# Side-chain swaps in a nanobody against a polyhydroxyalkanoic acid system protein

The target is a polyhydroxyalkanoic acid system protein from Gammaproteobacteria.

Target sequence, possibly a single domain: MTRITIERSHNLGIEEARQRAQVLADRLSSQYDVRCSWNGDCLEFKRSGADGRIEVGDDSVRVELKLGLLLSALGSTIRREIENTLDKSLQA

Starting nanobody, numbered sequentially like the target: EVQLVESGGGQVETGGSLRLSCQASGSITRFAFAAWFRQRPGKEREFVATIRISDGTATYGSSVKGRFTISRDNAKSTVYLQMNSLKPEDTAVYYCYAFSIAMDSWGQGTQVTVSS

This is the structural model for those sequences.
């Protein structure tokens, strides 16, 4: 089992950051079979092979992902893709 | 849901070659990477190779490095595994896998048997 933790700073403020996370959650739910829900400022999602959460703060976002045994061999590859996606999502 | 279908499996002698194909039902450019896994008799499924769809960067398991090559053709929505210098221990069901943050998909597998 592999756990990936990625943190990025932003200067969007928590309300804008939550809105961007919500847009992502809406796309995941409508286009794919991903279950998403908020728990406070933490967006939790579940999918085959991995469980994840996005913690949204005033000036930072933290992504945590737990990989099942099969995906653990791809941990570094998955980390890179999450970093790229997060960097794109935090741009204006 | 994107479906993945493997083909190209079969029986081959030690030292031989096979090329596996994995056809996606939609564009593979929606995925971040694709991979091959295999399940040898009596063993759990294990990593073989992965390729980043955007630029073709490949990574291999230590037991296949130098013998196997993963590639993809975005226009055909297909991922390939070229297997050279096959050994009896390469006998397995080979599974295609595609991953994005939003979704993943597994193929049903194709049998490769390497005879002595």
């Amino acid at each position: 089992m592999t756990r990936i933790t990625i943190e990025r700073s932003h200067n969007l403020g928590i309300e804008e950051a939550r809105q961007r996370a919500q847009v992502l959650a809406d796309r995941l739910s409508s286009q794919y079979d991903v279950r998403c829900s908020w728990n406070g400022d933490c967006l939790e999602f579940k999918r085959s092979g991995a469980d994840g959460r996005i913690e949204v703060g005033d000036d930072s976002v933290r992504v945590e992902l737990k990989l099942g045994l099969l995906l653990s061999a791809l941990g570094s590859t998955i980390r890179r893709e999450i970093e790229n996606t997060l960097d794109k999502s935090l741009q204006a | 849901e994107v479906q993945l279908v493997e083909s190209g499996g079969g029986q081959v002698e030690t030292g031989g070659s096979l090329r596996l194909s994995c056809q996606a039902s939609g564009s593979i450019t929606r995925f971040a990477f694709a991979a091959w896994f295999r399940q040898r008799p009596g063993k759990e499924r294990e990593f073989v190779a992965t390729i980043r769809i955007s630029d073709g960067t490949a990574t291999y398991g230590s037991s296949v490095k130098g013998r196997f090559t993963i590639s993809r053709d975005n226009a055909k929505s297909t991922v390939y595994l070229q297997m050279n210098s096959l050994k009896p221990e390469d006998t397995a069901v080979y599974y295609c896998y595609a991953f994005s943050i939003a979704m993943d998909s597994w193929g049903q597998g194709t049998q490769v048997t390497v005879s002595s």

Nothing here is tested experimentally: all structures and all changes in binding are computed predictions.

## Step 1: p.Phe33Tyr/p.Arg52Ile/p.Met103Glu

With p.Phe33Tyr/p.Arg52Ile/p.Met103Glu, predicted binding is reduced relative to the starting nanobody. The swaps add a hydroxyl in CDR1, remove a positive charge from CDR2 and put an acid in CDR3. Neither design can be placed reliably on the target, so contacts cannot explain the difference. The starting sequence remains the template, the best design so far, on which the next swaps are made.

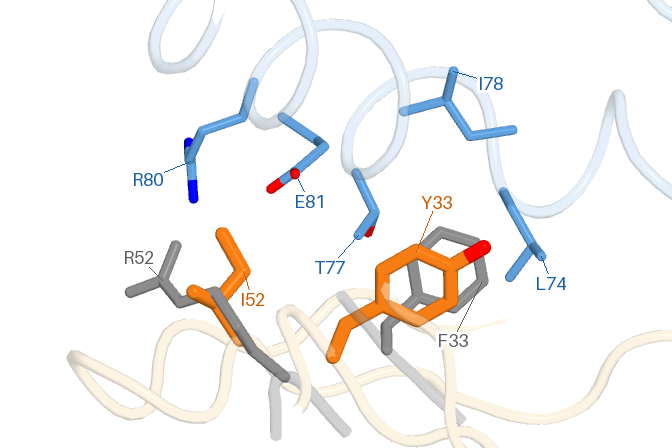
Swaps p.Phe33Tyr/p.Arg52Ile with target Leu74, Thr77 and Arg80; in the close-ups, old side chains are gray, new ones orange and target residues blue. These views use one predicted model apiece and draw its polar contacts as dashes; the text goes by what most predictions agree on, which may be fewer bonds.

## Step 2: p.Ala32Lys/p.Phe33Val/p.Ala102Phe

The combination p.Ala32Lys/p.Phe33Val/p.Ala102Phe leaves predicted binding essentially unchanged. CDR1 gains a charge and loses a ring, while CDR3 gains a ring. The binding orientation is still uncertain, which leaves little to learn about the individual side chains, and the swaps are not kept.

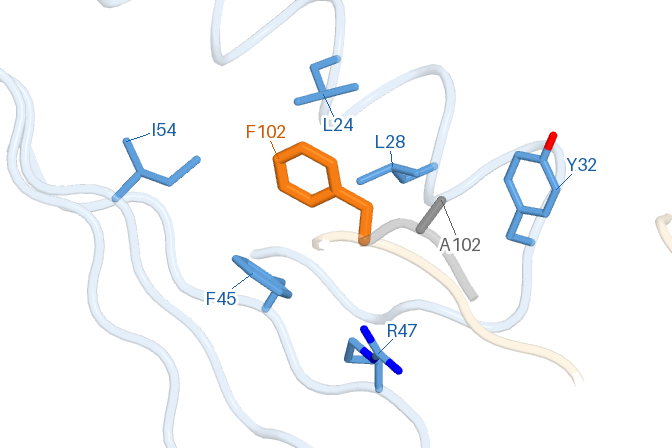
Swap p.Ala102Phe with target Leu24, Leu28 and Tyr32.

## Step 3: p.Phe33Val/p.Thr50Lys/p.Arg52Glu

Predicted affinity increases greatly with p.Phe33Val/p.Thr50Lys/p.Arg52Glu, and this design becomes the template. A well-defined complex now appears, with the swapped residues against a helical stretch of the target. Val33 in CDR1 rests on target Thr77. In CDR2, Lys50 lies against target Leu74 and hydrogen-bonds to target Ser76 and Thr77. Binder Glu52 packs against and hydrogen-bonds to the same threonine, and forms a salt bridge with target Arg80.

Lysine suits this mixed surface because it offers a hydrocarbon stem and a polar tip, and glutamate complements a charge that the original arginine would presumably repel. Val33 did not settle the complex in step 2, which suggests that the CDR2 swaps matter, although their shares cannot be separated.

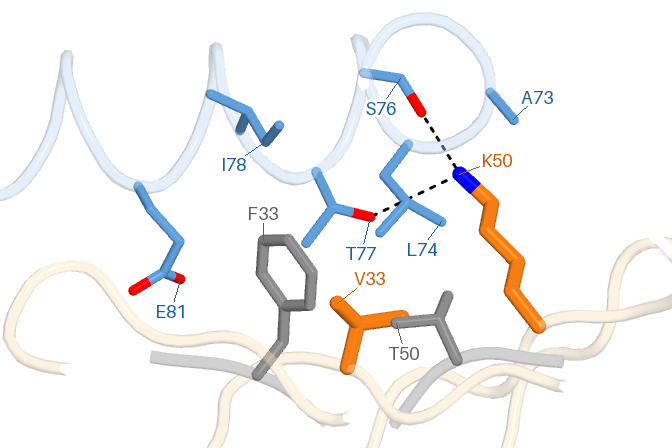
Swaps p.Phe33Val/p.Thr50Lys with target Leu74, Ser76 and Thr77.

## Step 4: p.Ser100Glu/p.Met103Thr/p.Asp104Lys

The CDR3 swaps p.Ser100Glu/p.Met103Thr/p.Asp104Lys are predicted to be severely damaging. In the template, binder Asp104 hydrogen-bonds to target Tyr32 and forms a salt bridge with Arg47 on a target strand. Lys104 still reaches the tyrosine, through packing and a backbone hydrogen bond, but brings a positive charge close to the arginine. Binder Glu100 loses the serine's faint contact with that arginine, and Thr103, like the methionine, only grazes the target.

Binder Phe99 and Ile101 gain packing on target Glu81 and Thr85 respectively, without making up the loss. Turning an attraction into a repulsion is the likeliest cause, and the template stands.

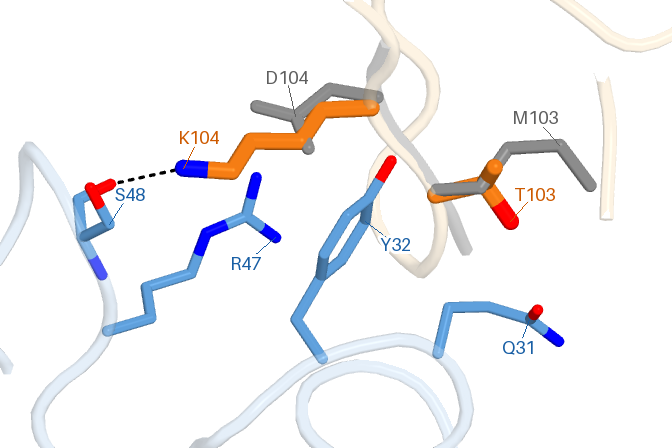
Swaps p.Met103Thr/p.Asp104Lys with target Gln31, Tyr32 and Arg47.

## Step 5: p.Glu52Pro/p.Tyr97Gly/p.Ser100Gly

A design carrying p.Glu52Pro/p.Tyr97Gly/p.Ser100Gly is predicted to bind far more weakly and is set aside. It has no dependable orientation on the target. Proline cannot reproduce the bonds from binder Glu52 to target Thr77 and Arg80, and glycine removes the CDR3 ring, Tyr97, that covers target Leu71 and Leu74. Binder Ser100 has little contact to lose, but two new glycines may also loosen the loop.

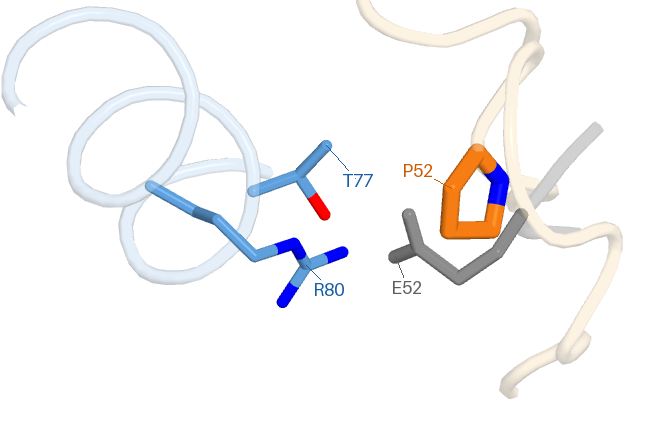
Swap p.Glu52Pro with target Thr77 and Arg80.

## Step 6: p.Tyr97Leu/p.Ile101Gln/p.Asp104Pro

Predicted binding is sharply reduced by p.Tyr97Leu/p.Ile101Gln/p.Asp104Pro, so the template is retained. Binder Ile101 normally sits against target Leu28, Glu81 and Ile82, a largely nonpolar setting that probably suits glutamine poorly. Pro104 removes the charge facing target Arg47, and Leu97 trades a flat ring for a smaller, branched group. With no reliable complex for the variant, any of these could be responsible.

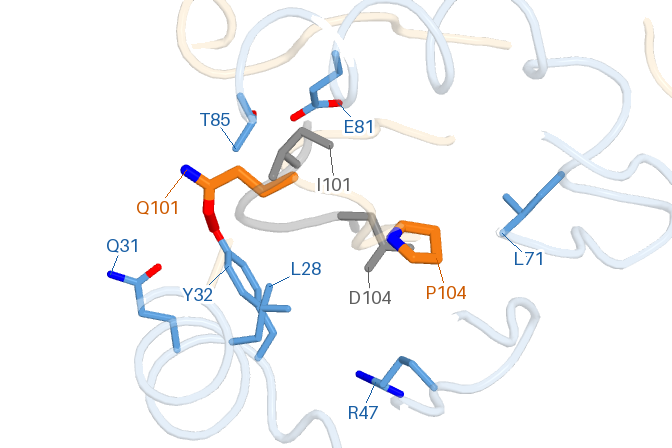
Swaps p.Ile101Gln/p.Asp104Pro with target Leu28, Tyr32, Arg47 and Glu81.

## Step 7: p.Ala35Ile/p.Tyr97Gly/p.Asp104Gln

Under p.Ala35Ile/p.Tyr97Gly/p.Asp104Gln, predicted affinity decreases steeply. The complex becomes uncertain and the swaps are dropped. Ala35 in CDR1 only brushes target Leu74, and there may be no room for isoleucine. Gly97 again strips away the ring over the target leucines, while Gln104 can make hydrogen bonds but lacks the charge for a salt bridge to target Arg47.

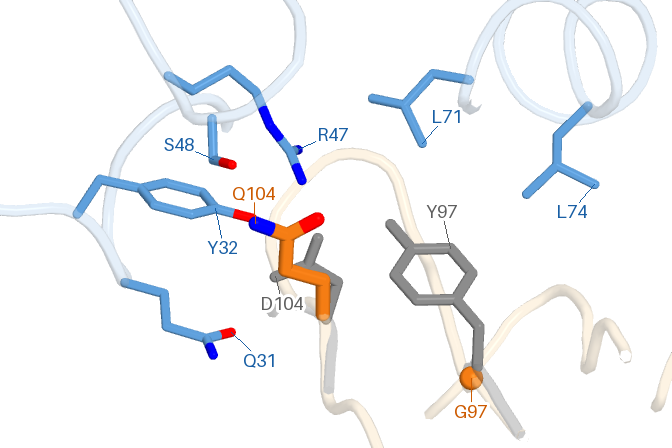
Swaps p.Tyr97Gly/p.Asp104Gln, laid onto the template's pose, with target Tyr32, Arg47, Leu71 and Leu74.

## Step 8: p.Lys50Phe/p.Tyr97Leu/p.Asp104Thr

The set p.Lys50Phe/p.Tyr97Leu/p.Asp104Thr is predicted to be highly damaging and is not carried forward. Phenylalanine could in principle cover target Leu74, but its ring cannot replace the hydrogen bonds from binder Lys50 to target Ser76 and Thr77. The aromatic at binder position 97 and the acid at 104 disappear as well. No trustworthy placement remains, perhaps because separate parts of the interface are disturbed together.

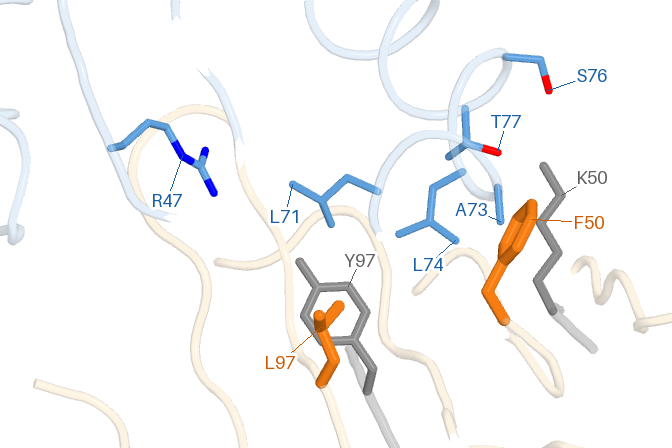
Swaps p.Lys50Phe/p.Tyr97Leu with target Leu71, Leu74, Ser76 and Thr77.

## Step 9: p.Tyr97Asn/p.Phe99His/p.Ile101Ala

With p.Tyr97Asn/p.Phe99His/p.Ile101Ala, the nanobody is predicted to bind much more weakly, and the template stays. In the template, binder Tyr97 covers target Leu71 and Leu74, Phe99 meets target Ile78, and Ile101 reaches target Leu28 and Ile82. The replacements are all smaller or more polar, and the variant has no well-defined binding mode. Since the binder's charged contact residues are untouched, the result suggests that the nonpolar face of CDR3 is needed in its own right.

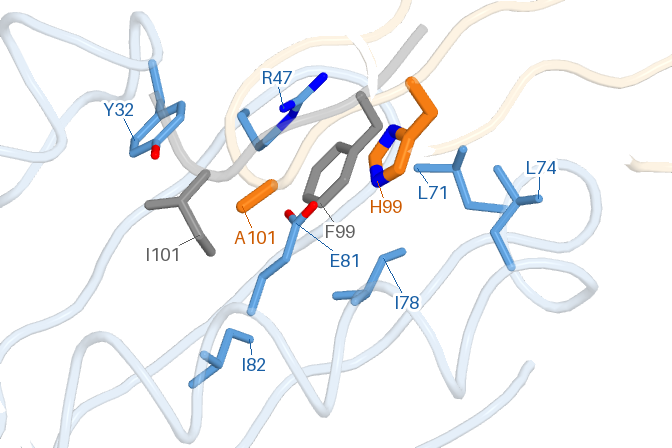
Swaps p.Phe99His/p.Ile101Ala with target Leu71, Leu74, Ile78 and Ile82.

## Step 10: p.Ala35Leu/p.Asp104Leu

Predicted affinity decreases heavily with p.Ala35Leu/p.Asp104Leu, and the pair is discarded. The nanobody again lacks a reliable position on the target. Leu104 offers neither the aspartate's hydrogen bond to target Tyr32 nor its charge for target Arg47, and Leu35 may crowd the space beside target Leu74. Adding hydrophobic bulk does not by itself appear to help.

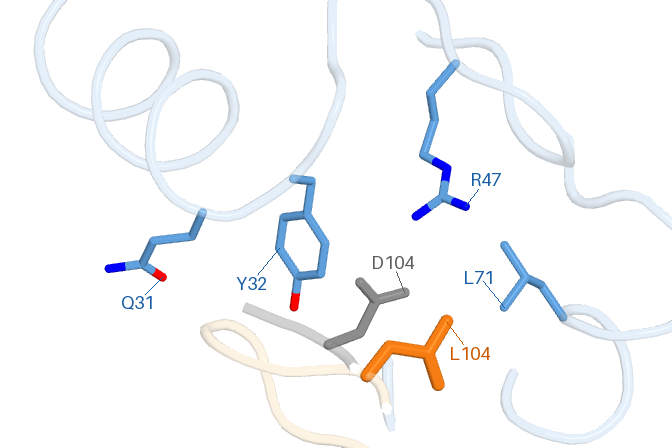
Swap p.Asp104Leu with target Gln31, Tyr32 and Arg47.

## Step 11: p.Ala102Phe/p.Asp104Glu

Predicted binding is improved by p.Ala102Phe/p.Asp104Glu, giving a new template. Where binder Ala102 made a backbone hydrogen bond to target Ser30, Phe102 packs against the helical target residues Arg27, Leu28 and Thr85. Binder Glu104 preserves the salt bridge to target Arg47 and lies against target Tyr32 in place of the aspartate's hydrogen bond. That tyrosine gains backbone hydrogen bonds with binder Ser100, Ile101 and Met103.

The pair plausibly works by burying more surface while conserving the charge, though neither swap is isolated. Phe102 was also present in step 2 without overall benefit, so it may help only once the rest of the interface is established.

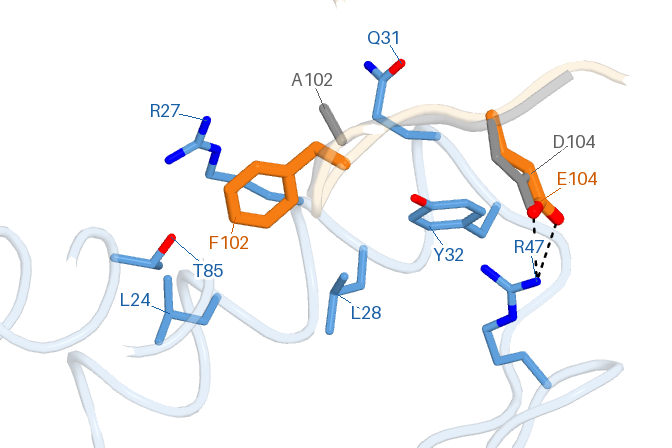
Swaps p.Ala102Phe/p.Asp104Glu with target Arg27, Leu28, Tyr32, Arg47 and Thr85.

## Step 12: p.Lys50Ser/p.Glu52Asp/p.Phe102Leu

Shortening side chains through p.Lys50Ser/p.Glu52Asp/p.Phe102Leu greatly reduces predicted binding, and the template holds. Binder Ser50 only skims target Leu74 and loses the hydrogen bonds to target Ser76 and Thr77. Binder Asp52 keeps the packing on that threonine and the salt bridge to target Arg80, but not the hydrogen bond. Binder Leu102 contacts target Leu28 and Tyr32, giving up Arg27 and Thr85.

The backbone hydrogen bonds gained in step 11 also vanish, and extra packing by binder Phe47 and Phe99 does not compensate. Reach seems to matter as well as chemical class.

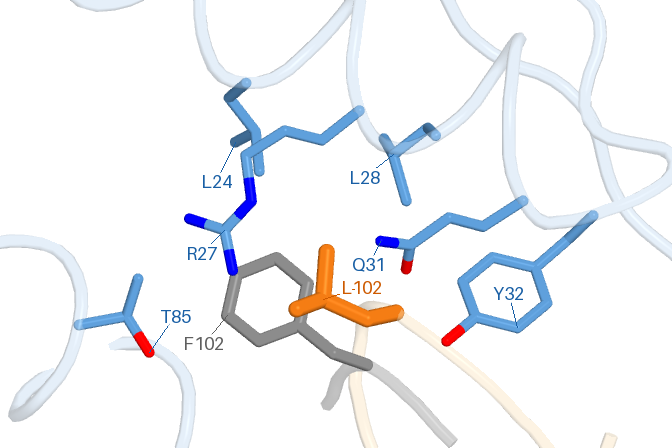
Swap p.Phe102Leu with target Arg27, Leu28, Tyr32 and Thr85.

## Step 13: p.Val33Phe/p.Phe102Ala/p.Met103Arg

The swaps p.Val33Phe/p.Phe102Ala/p.Met103Arg are predicted to be very damaging and are rejected. The complex is no longer well defined. Phenylalanine may be too bulky where binder Val33 meets target Thr77, and Ala102 gives up the ring's packing on target Arg27, Leu28 and Thr85. Binder Met103 bonds to target Tyr32 through the backbone, so any harm from arginine may come from its charge or size. Ala102 was compatible with a defined complex in step 3, which hints that the other swaps contribute.

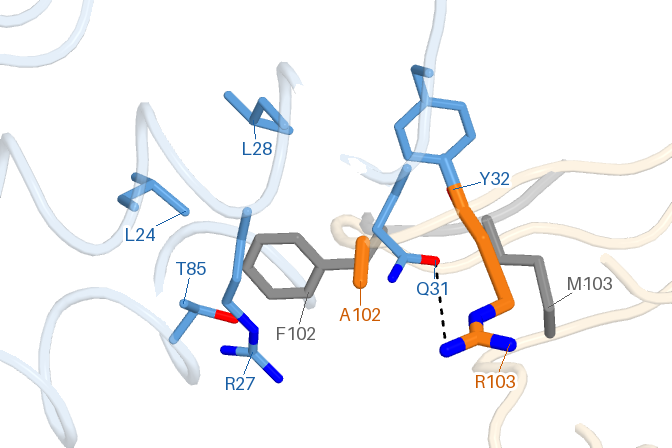
Swaps p.Phe102Ala/p.Met103Arg with target Arg27, Leu28, Tyr32 and Thr85.

## Step 14: p.Glu52Asp/p.Glu104Leu

A large decrease in predicted affinity follows p.Glu52Asp/p.Glu104Leu, leaving the template in place. The variant cannot be positioned with confidence. Binder Asp52 still reached target Arg80 in step 12, whereas Leu104 cannot pair with target Arg47 at all. The lost charge is therefore the stronger suspect, although the shorter acid may add to the cost.

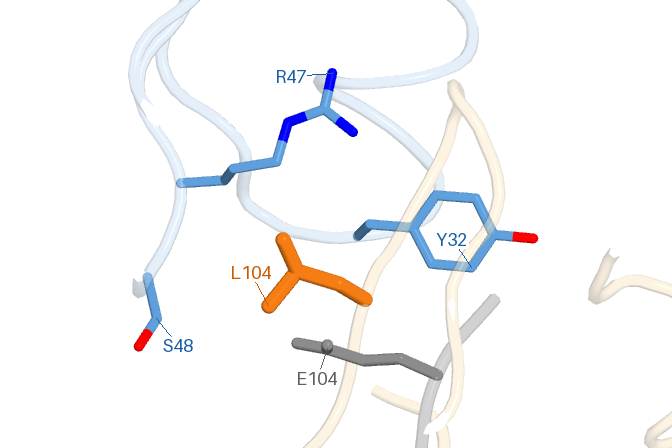
Swap p.Glu104Leu with target Tyr32, Arg47 and Ser48.

## Step 15: p.Ile53Thr/p.Thr57Ser/p.Tyr97Phe

The design with p.Ile53Thr/p.Thr57Ser/p.Tyr97Phe is predicted to bind more tightly and takes over as the template. CDR2 positions 53 and 57 make no lasting contact with the target before or after. Binder Phe97 covers target Leu71 and Leu74 as the tyrosine did. Its neighbor Phe99 now packs on both leucines too, and binder Ile101 gains a backbone hydrogen bond to target Glu81.

Removing the hydroxyl may let CDR3 settle more closely on this nonpolar patch, but indirect effects of the CDR2 swaps cannot be excluded.

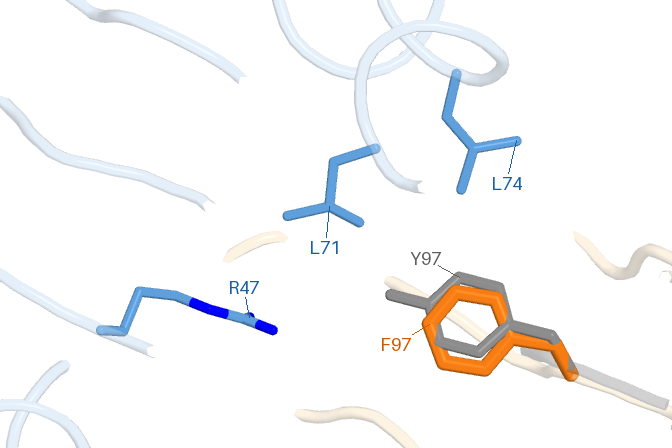
Swap p.Tyr97Phe with target Arg47, Leu71 and Leu74.

## Step 16: p.Phe97Trp/p.Ser100Tyr/p.Ile101Val

Predicted binding is strongly reduced by p.Phe97Trp/p.Ser100Tyr/p.Ile101Val, and the swaps are not adopted. The nanobody shifts on the target. Binder Trp97 keeps target Leu74 but exchanges Leu71 for Leu69 and Ile78. Binder Tyr100 packs on target Tyr32 and makes a backbone hydrogen bond to it, where serine only grazed target Glu81. Binder Val101 touches target Leu28, losing the isoleucine's hold on Glu81 and Ile82.

Binder Val2, Phe37 and Phe47 find new packing, but Phe37 leaves target Ala73. The hydrogen bonds from binder Lys50 to target Ser76 and from binder Glu52 to target Thr77 are also lost. The larger rings may push the nanobody out of register, at a cost that extends to CDR2.

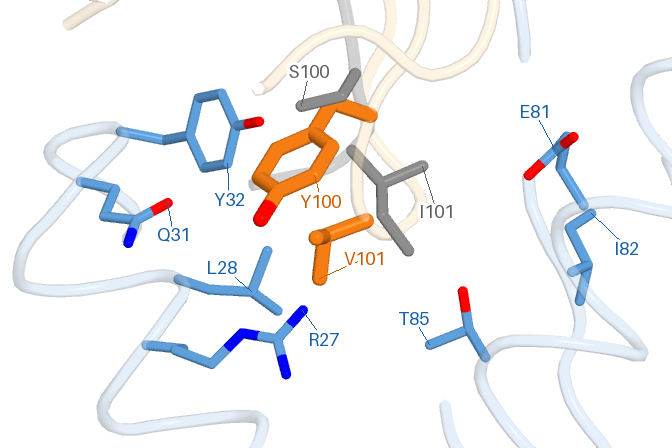
Swaps p.Ser100Tyr/p.Ile101Val with target Leu28, Tyr32, Glu81 and Ile82.

## Step 17: p.Val33Phe/p.Phe102Ala/p.Met103Arg

Applied to the current template, p.Val33Phe/p.Phe102Ala/p.Met103Arg again causes a large decrease in predicted affinity and is not kept. Here binder Val33 fits against both target Leu74 and Thr77, Phe102 retains its packing, and Met103 lightly touches Gln31 in a target loop. As in step 13, the variant has no reliable orientation, so the swaps of step 15 do not offset the presumed crowding and lost packing.

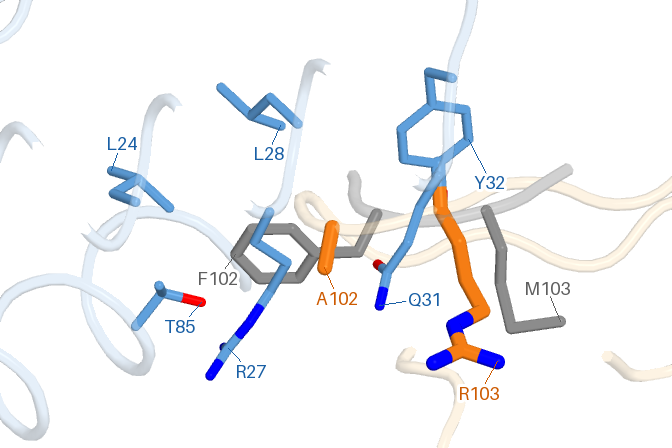
Swaps p.Phe102Ala/p.Met103Arg with target Arg27, Leu28, Gln31 and Thr85.

## The final design and what the target asks of a binder

The best design overall is the template from step 15, which carries p.Phe33Val/p.Thr50Lys/p.Arg52Glu/p.Ile53Thr/p.Thr57Ser/p.Tyr97Phe/p.Ala102Phe/p.Asp104Glu. Its interface is modelled with confidence, and it is predicted to bind far more tightly than the starting nanobody.

Final sequence: EVQLVESGGGQVETGGSLRLSCQASGSITRFAVAAWFRQRPGKEREFVAKIETSDGSATYGSSVKGRFTISRDNAKSTVYLQMNSLKPEDTAVYYCFAFSIFMESWGQGTQVTVSS

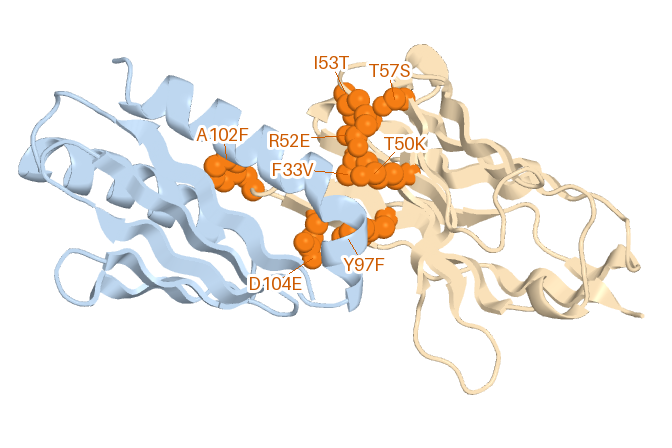
The final complex, with the target in pale blue, the binder in pale orange and side chains that differ from the start as orange spheres.

The predictions favor a close-fitting nonpolar face against the target's helices. Binder Phe97 and Phe99 cover target Leu71 and Leu74, with Phe99 extending to Ile78. Binder Ile101 meets target Glu81 and Ile82, Phe102 rests on target Arg27, Leu28 and Thr85, and a compact Val33 fits against target Leu74 and Thr77. Framework residues Phe37, Arg45, Phe47 and Trp106 complete the surface around target Leu70 and Ala73.

Around this face, the predictions favor long, charged side chains: lysine at binder position 50 to reach target Ser76 and Thr77, glutamate at 52 for target Thr77 and Arg80, and an acid at 104 for target Arg47. They disfavor designs that neutralize or reverse that last charge, shorten the CDR2 contacts, make the CDR3 face smaller or strongly polar, or add bulk at binder positions 33, 35, 97 or 100. Because the swaps are always made in groups, these preferences are inferences, best supported where a pattern recurs, as it does for the acid facing target Arg47.